Edits to a minibinder against a bacterial UPF0033 domain-containing protein

The target is a bacterial UPF0033 domain-containing protein: MKADAILDTLGLYCPMPIVKTAKKIKDLKIGQVLEVISDDEGIKEDMPAWCKRTGNEFLRIEEGEGEYRVYVRKSK

The starting binder is: GPEDEGYIRKLVRMANAHHREVAALPQEEQEERLQEVTKFLVGWIKAQPVSPRLRKRLLKVLRKVLFGFFLKLEEQRAAEDAAAAQ

In silico complex, binder last:
Amino acid sequence: MKADAILDTLGLYCPMPIVKTAKKIKDLKIGQVLEVISDDEGIKEDMPAWCKRTGNEFLRIEEGEGEYRVYVRKSK
Amino acid sequence: GPEDEGYIRKLVRMANAHHREVAALPQEEQEERLQEVTKFLVGWIKAQPVSPRLRKRLLKVLRKVLFGFFLKLEEQRAAEDAAAAQ
């Protein structure tokens, strides 16, 4: 899936991937997609929850080789 | 068992204490301090003489507590920003 920006959070523990997503997404325009790279399995629960709470759109998650690529669209 | 619950309670108490310290900082300092707190608490869990099963449970508890803490920080920041706009 194409993304407008990429955020590398490898090696960071929960909640830090979400914390950095919240900061990075402020740099995006409404409608743009952020790809978040993480090796924390908790992101599978935390990112959808954060998106629901903040009004941003959780698009999908891709898993492979112990890594997660999470796609979020800025909606606010 | 009872010993397992003791570790969980201690972890939650430490996390709550650090939450209060982070929440008292200026917004621009909170992210760095939260990262330091996260590393400290994960390190504390890894250092405990507990079973692999309990260690995984402690990490899951920590994840939920710190995620909830971050959500509260976001609410605090929003309230502070709204008040400053007055």

All structures and binding outcomes here are computed rather than measured.

The binder's Leu66 rests on target Pro15, and its Phe67 lies against target Ile18, Asp46, Ala49 and Trp50. Does the L66M+F67Y variant hold on as well as the start? No, it is predicted to hold less well. No reliable bound arrangement emerges, so contacts cannot explain the loss. The start remains the current lead.

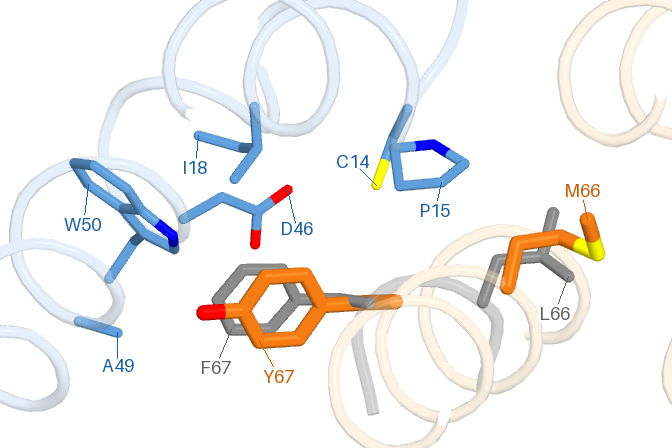
L66M+F67Y near target Pro15, Ile18 and Trp50, with old side chains gray, new ones orange and target residues blue. Throughout, dashed lines are the polar contacts of just the one model drawn; the discussion ignores those that don't recur across predictions.

Binder Glu31 touches target Val19 and forms salt bridges with Lys20 and Lys23, while binder Val42 meets target Tyr13. Does E31M+V42L make a better or a worse binder? A worse one, by prediction. Both new residues keep the packing, but the salt bridges go, as does binder Lys46's hydrogen bond to Tyr13. The lost charge may matter, though either edit could be responsible.

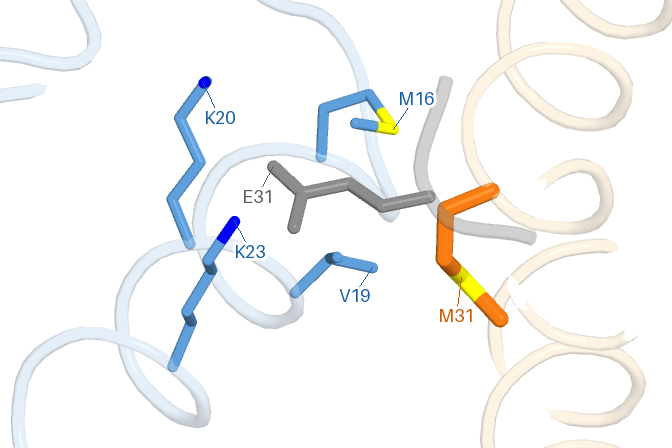
E31M beside target Val19, Lys20 and Lys23.

Like Glu31, binder Glu75 pairs with a positive residue, target Arg53. Would shortening both acids with E31D+E75D hurt the grip? No, the predicted grip improves greatly, and this becomes the current lead. Asp75 keeps its salt bridge, while Asp31 touches target Val19 but no longer bridges to the lysines. These contacts do not explain the gain, and neither edit can be credited alone.

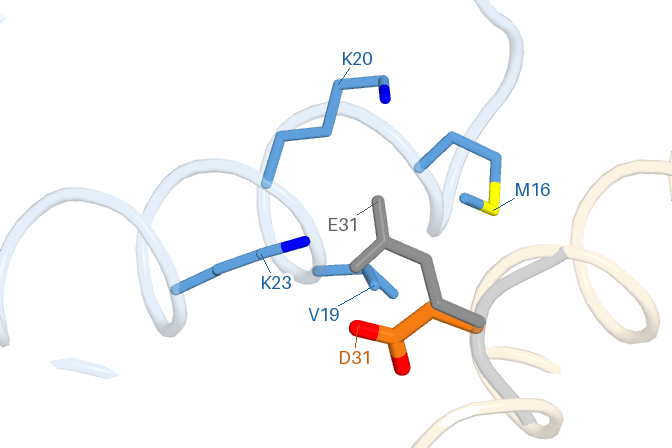
E31D beside target Val19, Lys20 and Lys23.

Binder Leu66, in the third helix, still sits on target Pro15. Is L66F neutral for binding? Yes, it is predicted to be about neutral, and the current lead stays. Phe66 keeps the contact, and binder Phe70 also reaches Pro15. Extra hydrophobic bulk seems to add little here.

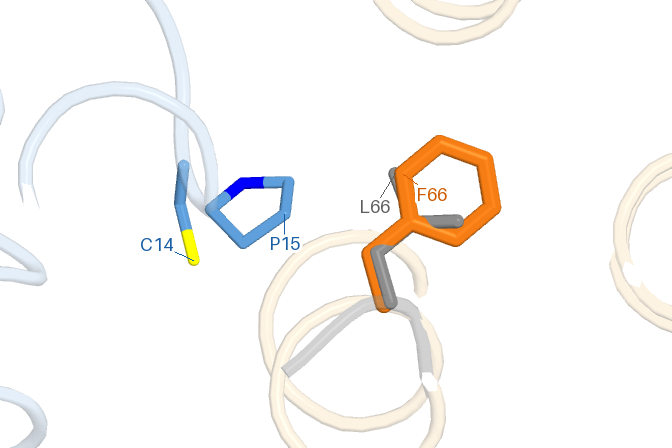
L66F beside target Cys14 and Pro15.

In the binder's second helix, Leu34 covers target Pro15 and Met16, and Lys46 hydrogen-bonds to target Tyr13. Does L34I+K46N hold on more tightly? Seemingly not; the modelled grip stays similar, and neither edit is kept. Ile34 adds a contact with target Val19, while binder Asn46 and Thr38 lose touch with Tyr13. Either gains offset losses, or those Tyr13 contacts count for little.

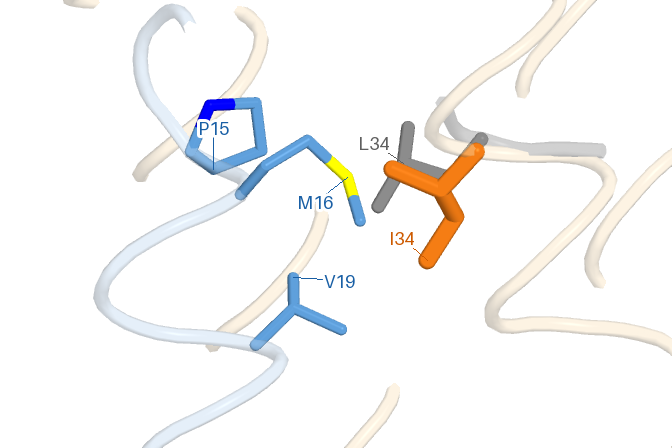
L34I among target Pro15, Met16 and Val19.

Binder Asp31 leans on target Val19. Does the D31P variant still hold on as well as before? No, its predicted hold is far weaker. Pro31 only grazes target Met16 and Val19, binder Leu34 leaves Met16, and binder Arg77 comes near the like-charged target Lys26. Proline removes the acid and may also distort the second helix.

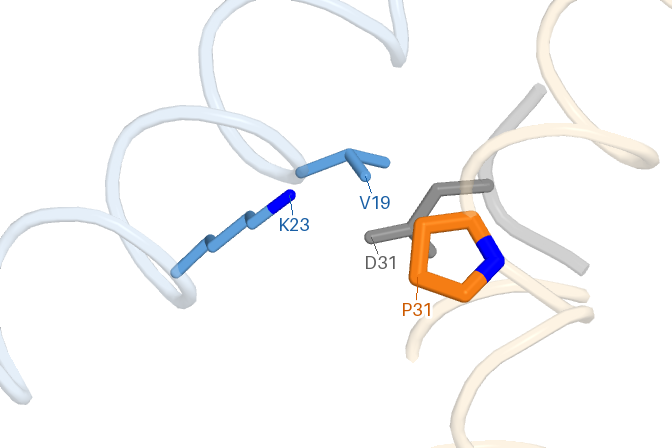
D31P near target Val19 and Lys23.

Alanine, which suits helices, can also replace binder Asp31 against target Val19. Is the binder better or worse with D31A? Far worse, the computation says. Ala31 scarcely reaches target Met16 and Val19. This suggests that the aspartate side chain itself matters, perhaps for its negative charge near the target's lysines.

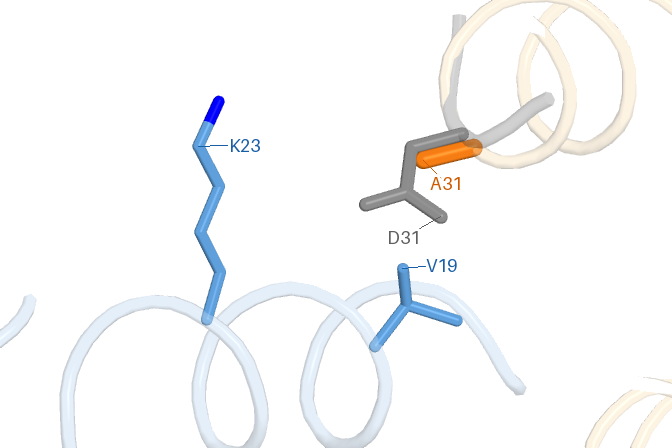
D31A near target Val19 and Lys23.

This step changes binder Leu34, on target Pro15 and Met16, and binder Lys46, bonded to target Tyr13. Would L34E+K46R hurt the grip? Yes, predicted binding weakens sharply. There is no dependable model of the complex to inspect. A charge forced against a nonpolar patch is a plausible cause, although the edits are not separated.

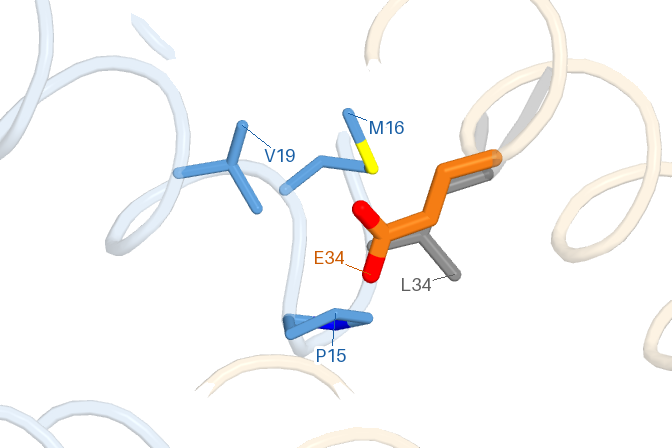
L34E with target Pro15, Met16 and Val19.

Binder Phe67 spans target Ile18, Asp46, Ala49 and Trp50, and binder Asp75 pairs with target Arg53. Is F67L+D75E a neutral change? No, it is predicted to be very detrimental. Glu75 keeps the salt bridge, but Leu67 loses Ala49 and Trp50. Leucine probably underfills the space the ring occupies, though the longer acid may contribute.

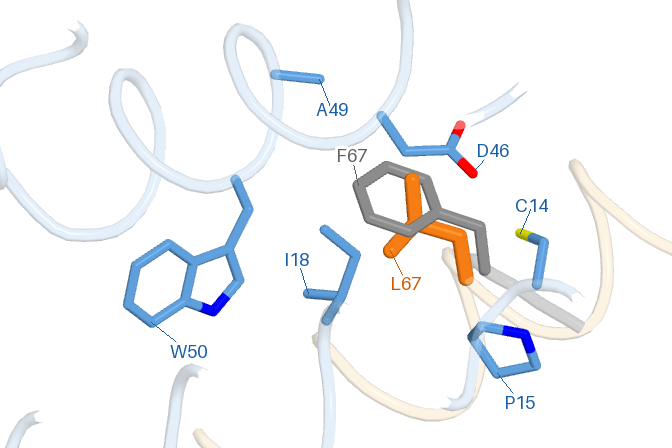
F67L among target Ile18, Asp46, Ala49 and Trp50.

A turn beyond Phe67 and its patch around target Trp50, binder Phe70 lies on target Ile18, Val19 and Ala22. Does F67D+F70M tighten the hold? Seemingly not; the computed grip loosens greatly, and the binder cannot be placed with confidence. Losing both rings probably strips out hydrophobic packing, and binder Asp67 could repel target Asp46.

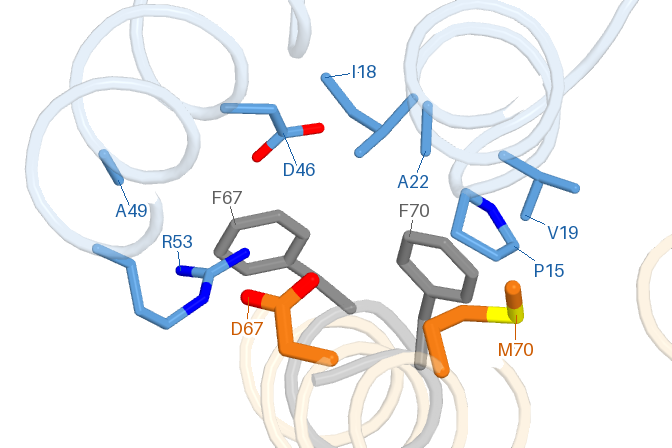
F67D+F70M with target Ile18, Val19, Ala22 and Asp46.

The current lead still carries only E31D+E75D, with its Leu66 against target Pro15. Does L66S hold on as well? Yes, and it is predicted to hold even better, so it joins the current lead. Ser66 still touches Pro15, and binder Phe70 now does too. That extra contact also appears with the neutral L66F, so it cannot be the whole reason; a small side chain may simply fit this loop more easily.

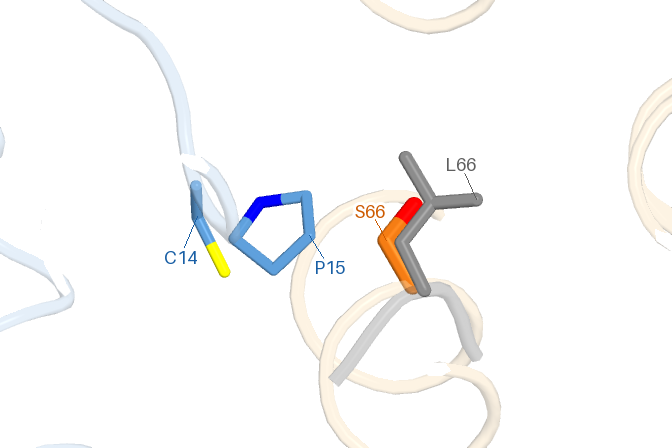
L66S beside target Cys14 and Pro15.

Binder Leu34 contacts target Pro15 and Met16, and binder Val42 contacts target Tyr13. Does L34S+V42I give a better or a worse binder? A far worse one, as modelled. Ile42 stays on Tyr13, but Ser34 makes no lasting contact, and binder Ser66 slips off Pro15. Binder Asp31 gains a salt bridge to target Lys23 without rescuing the design. The likeliest cause is the loss of leucine's nonpolar surface, though V42I may share the blame.

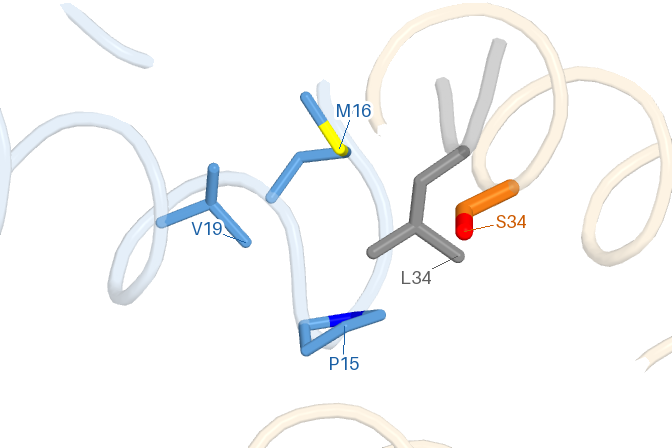
L34S among target Pro15, Met16 and Val19.

Binder Ser66 and Phe70 share target Pro15, and the ring also covers target Ile18, Val19 and Ala22. Would S66L+F70Y hurt the grip? Yes, it is expected to weaken binding greatly. Leu66 keeps Pro15, while Tyr70 loses Ala22. Undoing the serine presumably explains part of the drop, and a hydroxyl on this nonpolar surface may explain the rest.

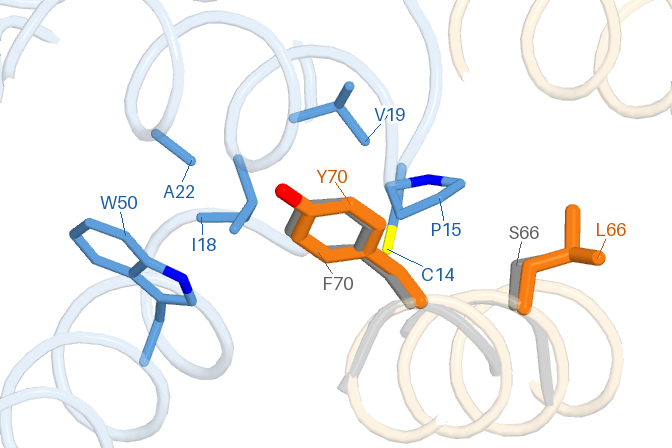
S66L+F70Y near target Pro15, Ile18, Val19 and Ala22.

Binder Asp31 sits on target Val19, and D31R reverses its charge. Is that neutral for binding? No, the predicted effect is strongly detrimental. Arg31 touches Val19 but also presses against the positive target Lys23. Repulsion is the likely cost, consistent with aspartate also outperforming uncharged alanine and proline.

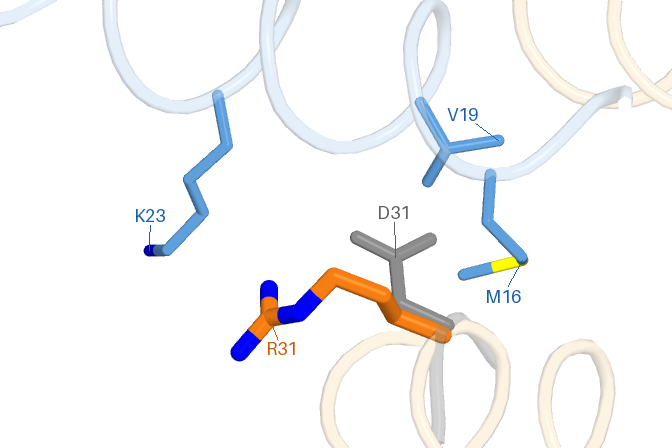
D31R near target Met16, Val19 and Lys23.

Binder Thr38 touches target Tyr13, and binder Arg63 lies against target Cys14 and Gly42. Does T38S+R63Q hold on more tightly? Seemingly yes, by prediction, and both edits enter the current lead. Ser38 only brushes the target, but Gln63 keeps arginine's contacts and adds hydrogen bonds to target Glu45 and Asp46. Binder Lys60 also pairs with Glu45, and binder Lys39 meets Tyr13 as Lys46 lets go. The new polar network may drive the gain, though neither edit is tested alone.

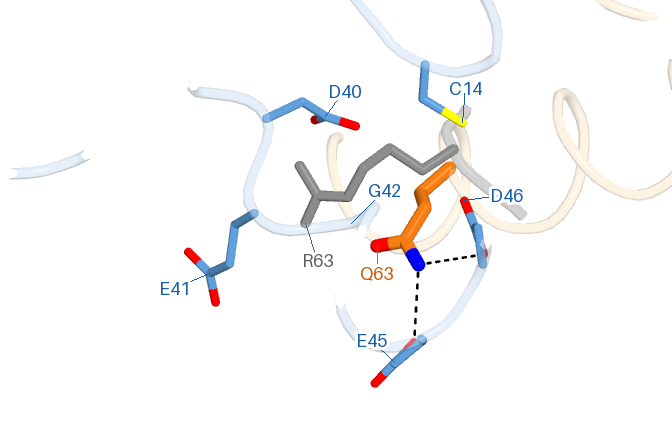
R63Q among target Cys14, Gly42, Glu45 and Asp46.

Binder Ser66 now nestles against target Cys14 and Pro15. Does S66I hold on as well as before? No, its computed hold is much poorer. Ile66 keeps both contacts and binder Ser38 gains a hydrogen bond to the Cys14 backbone, but binder Leu34 and Phe70 lose target Met16 and Ala22, respectively. The larger, branched side chain may nudge the binder out of position.

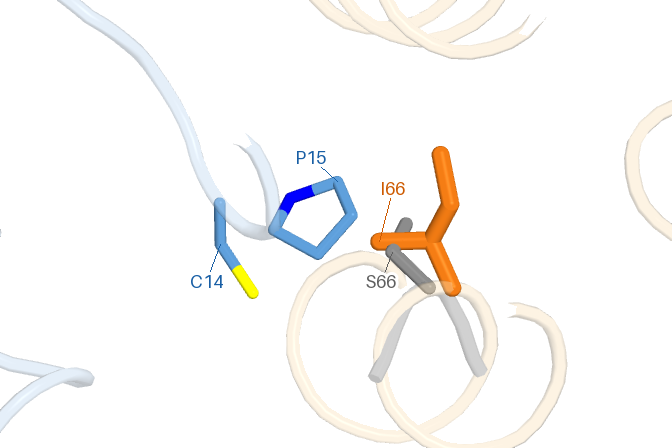
S66I beside target Cys14 and Pro15.

Binder Glu74 hydrogen-bonds to target Trp50. Does E74K make the binder better or worse? Worse, according to the prediction, so the current lead stands. Lys74 merely skims target Thr54. Its side chain cannot accept a hydrogen bond from tryptophan, which probably accounts for the loss.

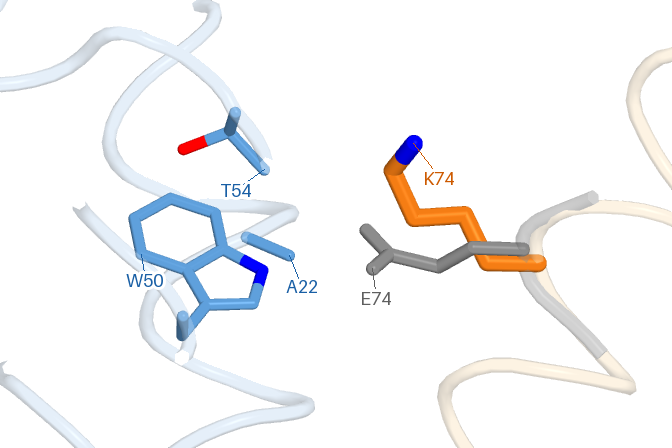
E74K near target Ala22, Trp50 and Thr54.

The best design overall carries E31D+T38S+R63Q+L66S+E75D. Its interface is modelled with confidence, and it is predicted to bind far better than the start.

Its sequence is: GPEDEGYIRKLVRMANAHHREVAALPQEEQDERLQEVSKFLVGWIKAQPVSPRLRKRLLKVLQKVSFGFFLKLEDQRAAEDAAAAQ

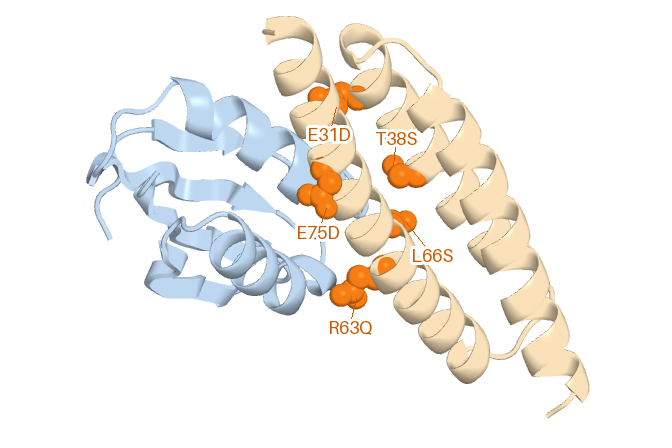
The final complex, with the target pale blue, the binder pale orange and side chains that differ from the start as orange spheres.

Against this target, the predictions favor a nonpolar center: binder Phe67 against target Ile18, Ala49 and Trp50, binder Phe70 across target Pro15, Ile18, Val19 and Ala22, and leucine or perhaps isoleucine at binder position 34 over target Pro15 and Met16. Variants that shrink these residues or make them more polar all fare worse, although each carries a second edit. At binder position 66, small serine is preferred to bulky hydrophobic residues.

Around that center, the predictions favor polar side chains matched to the target. Binder position 31 does best with aspartate near the target's lysines, and poorly with alanine, proline or arginine. Binder position 74 prefers glutamate to lysine opposite target Trp50. With support only from paired edits, the predictions also favor binder Asp75 facing target Arg53, and binder Gln63, accompanied by Ser38, offering hydrogen bonds to target Glu45 and Asp46.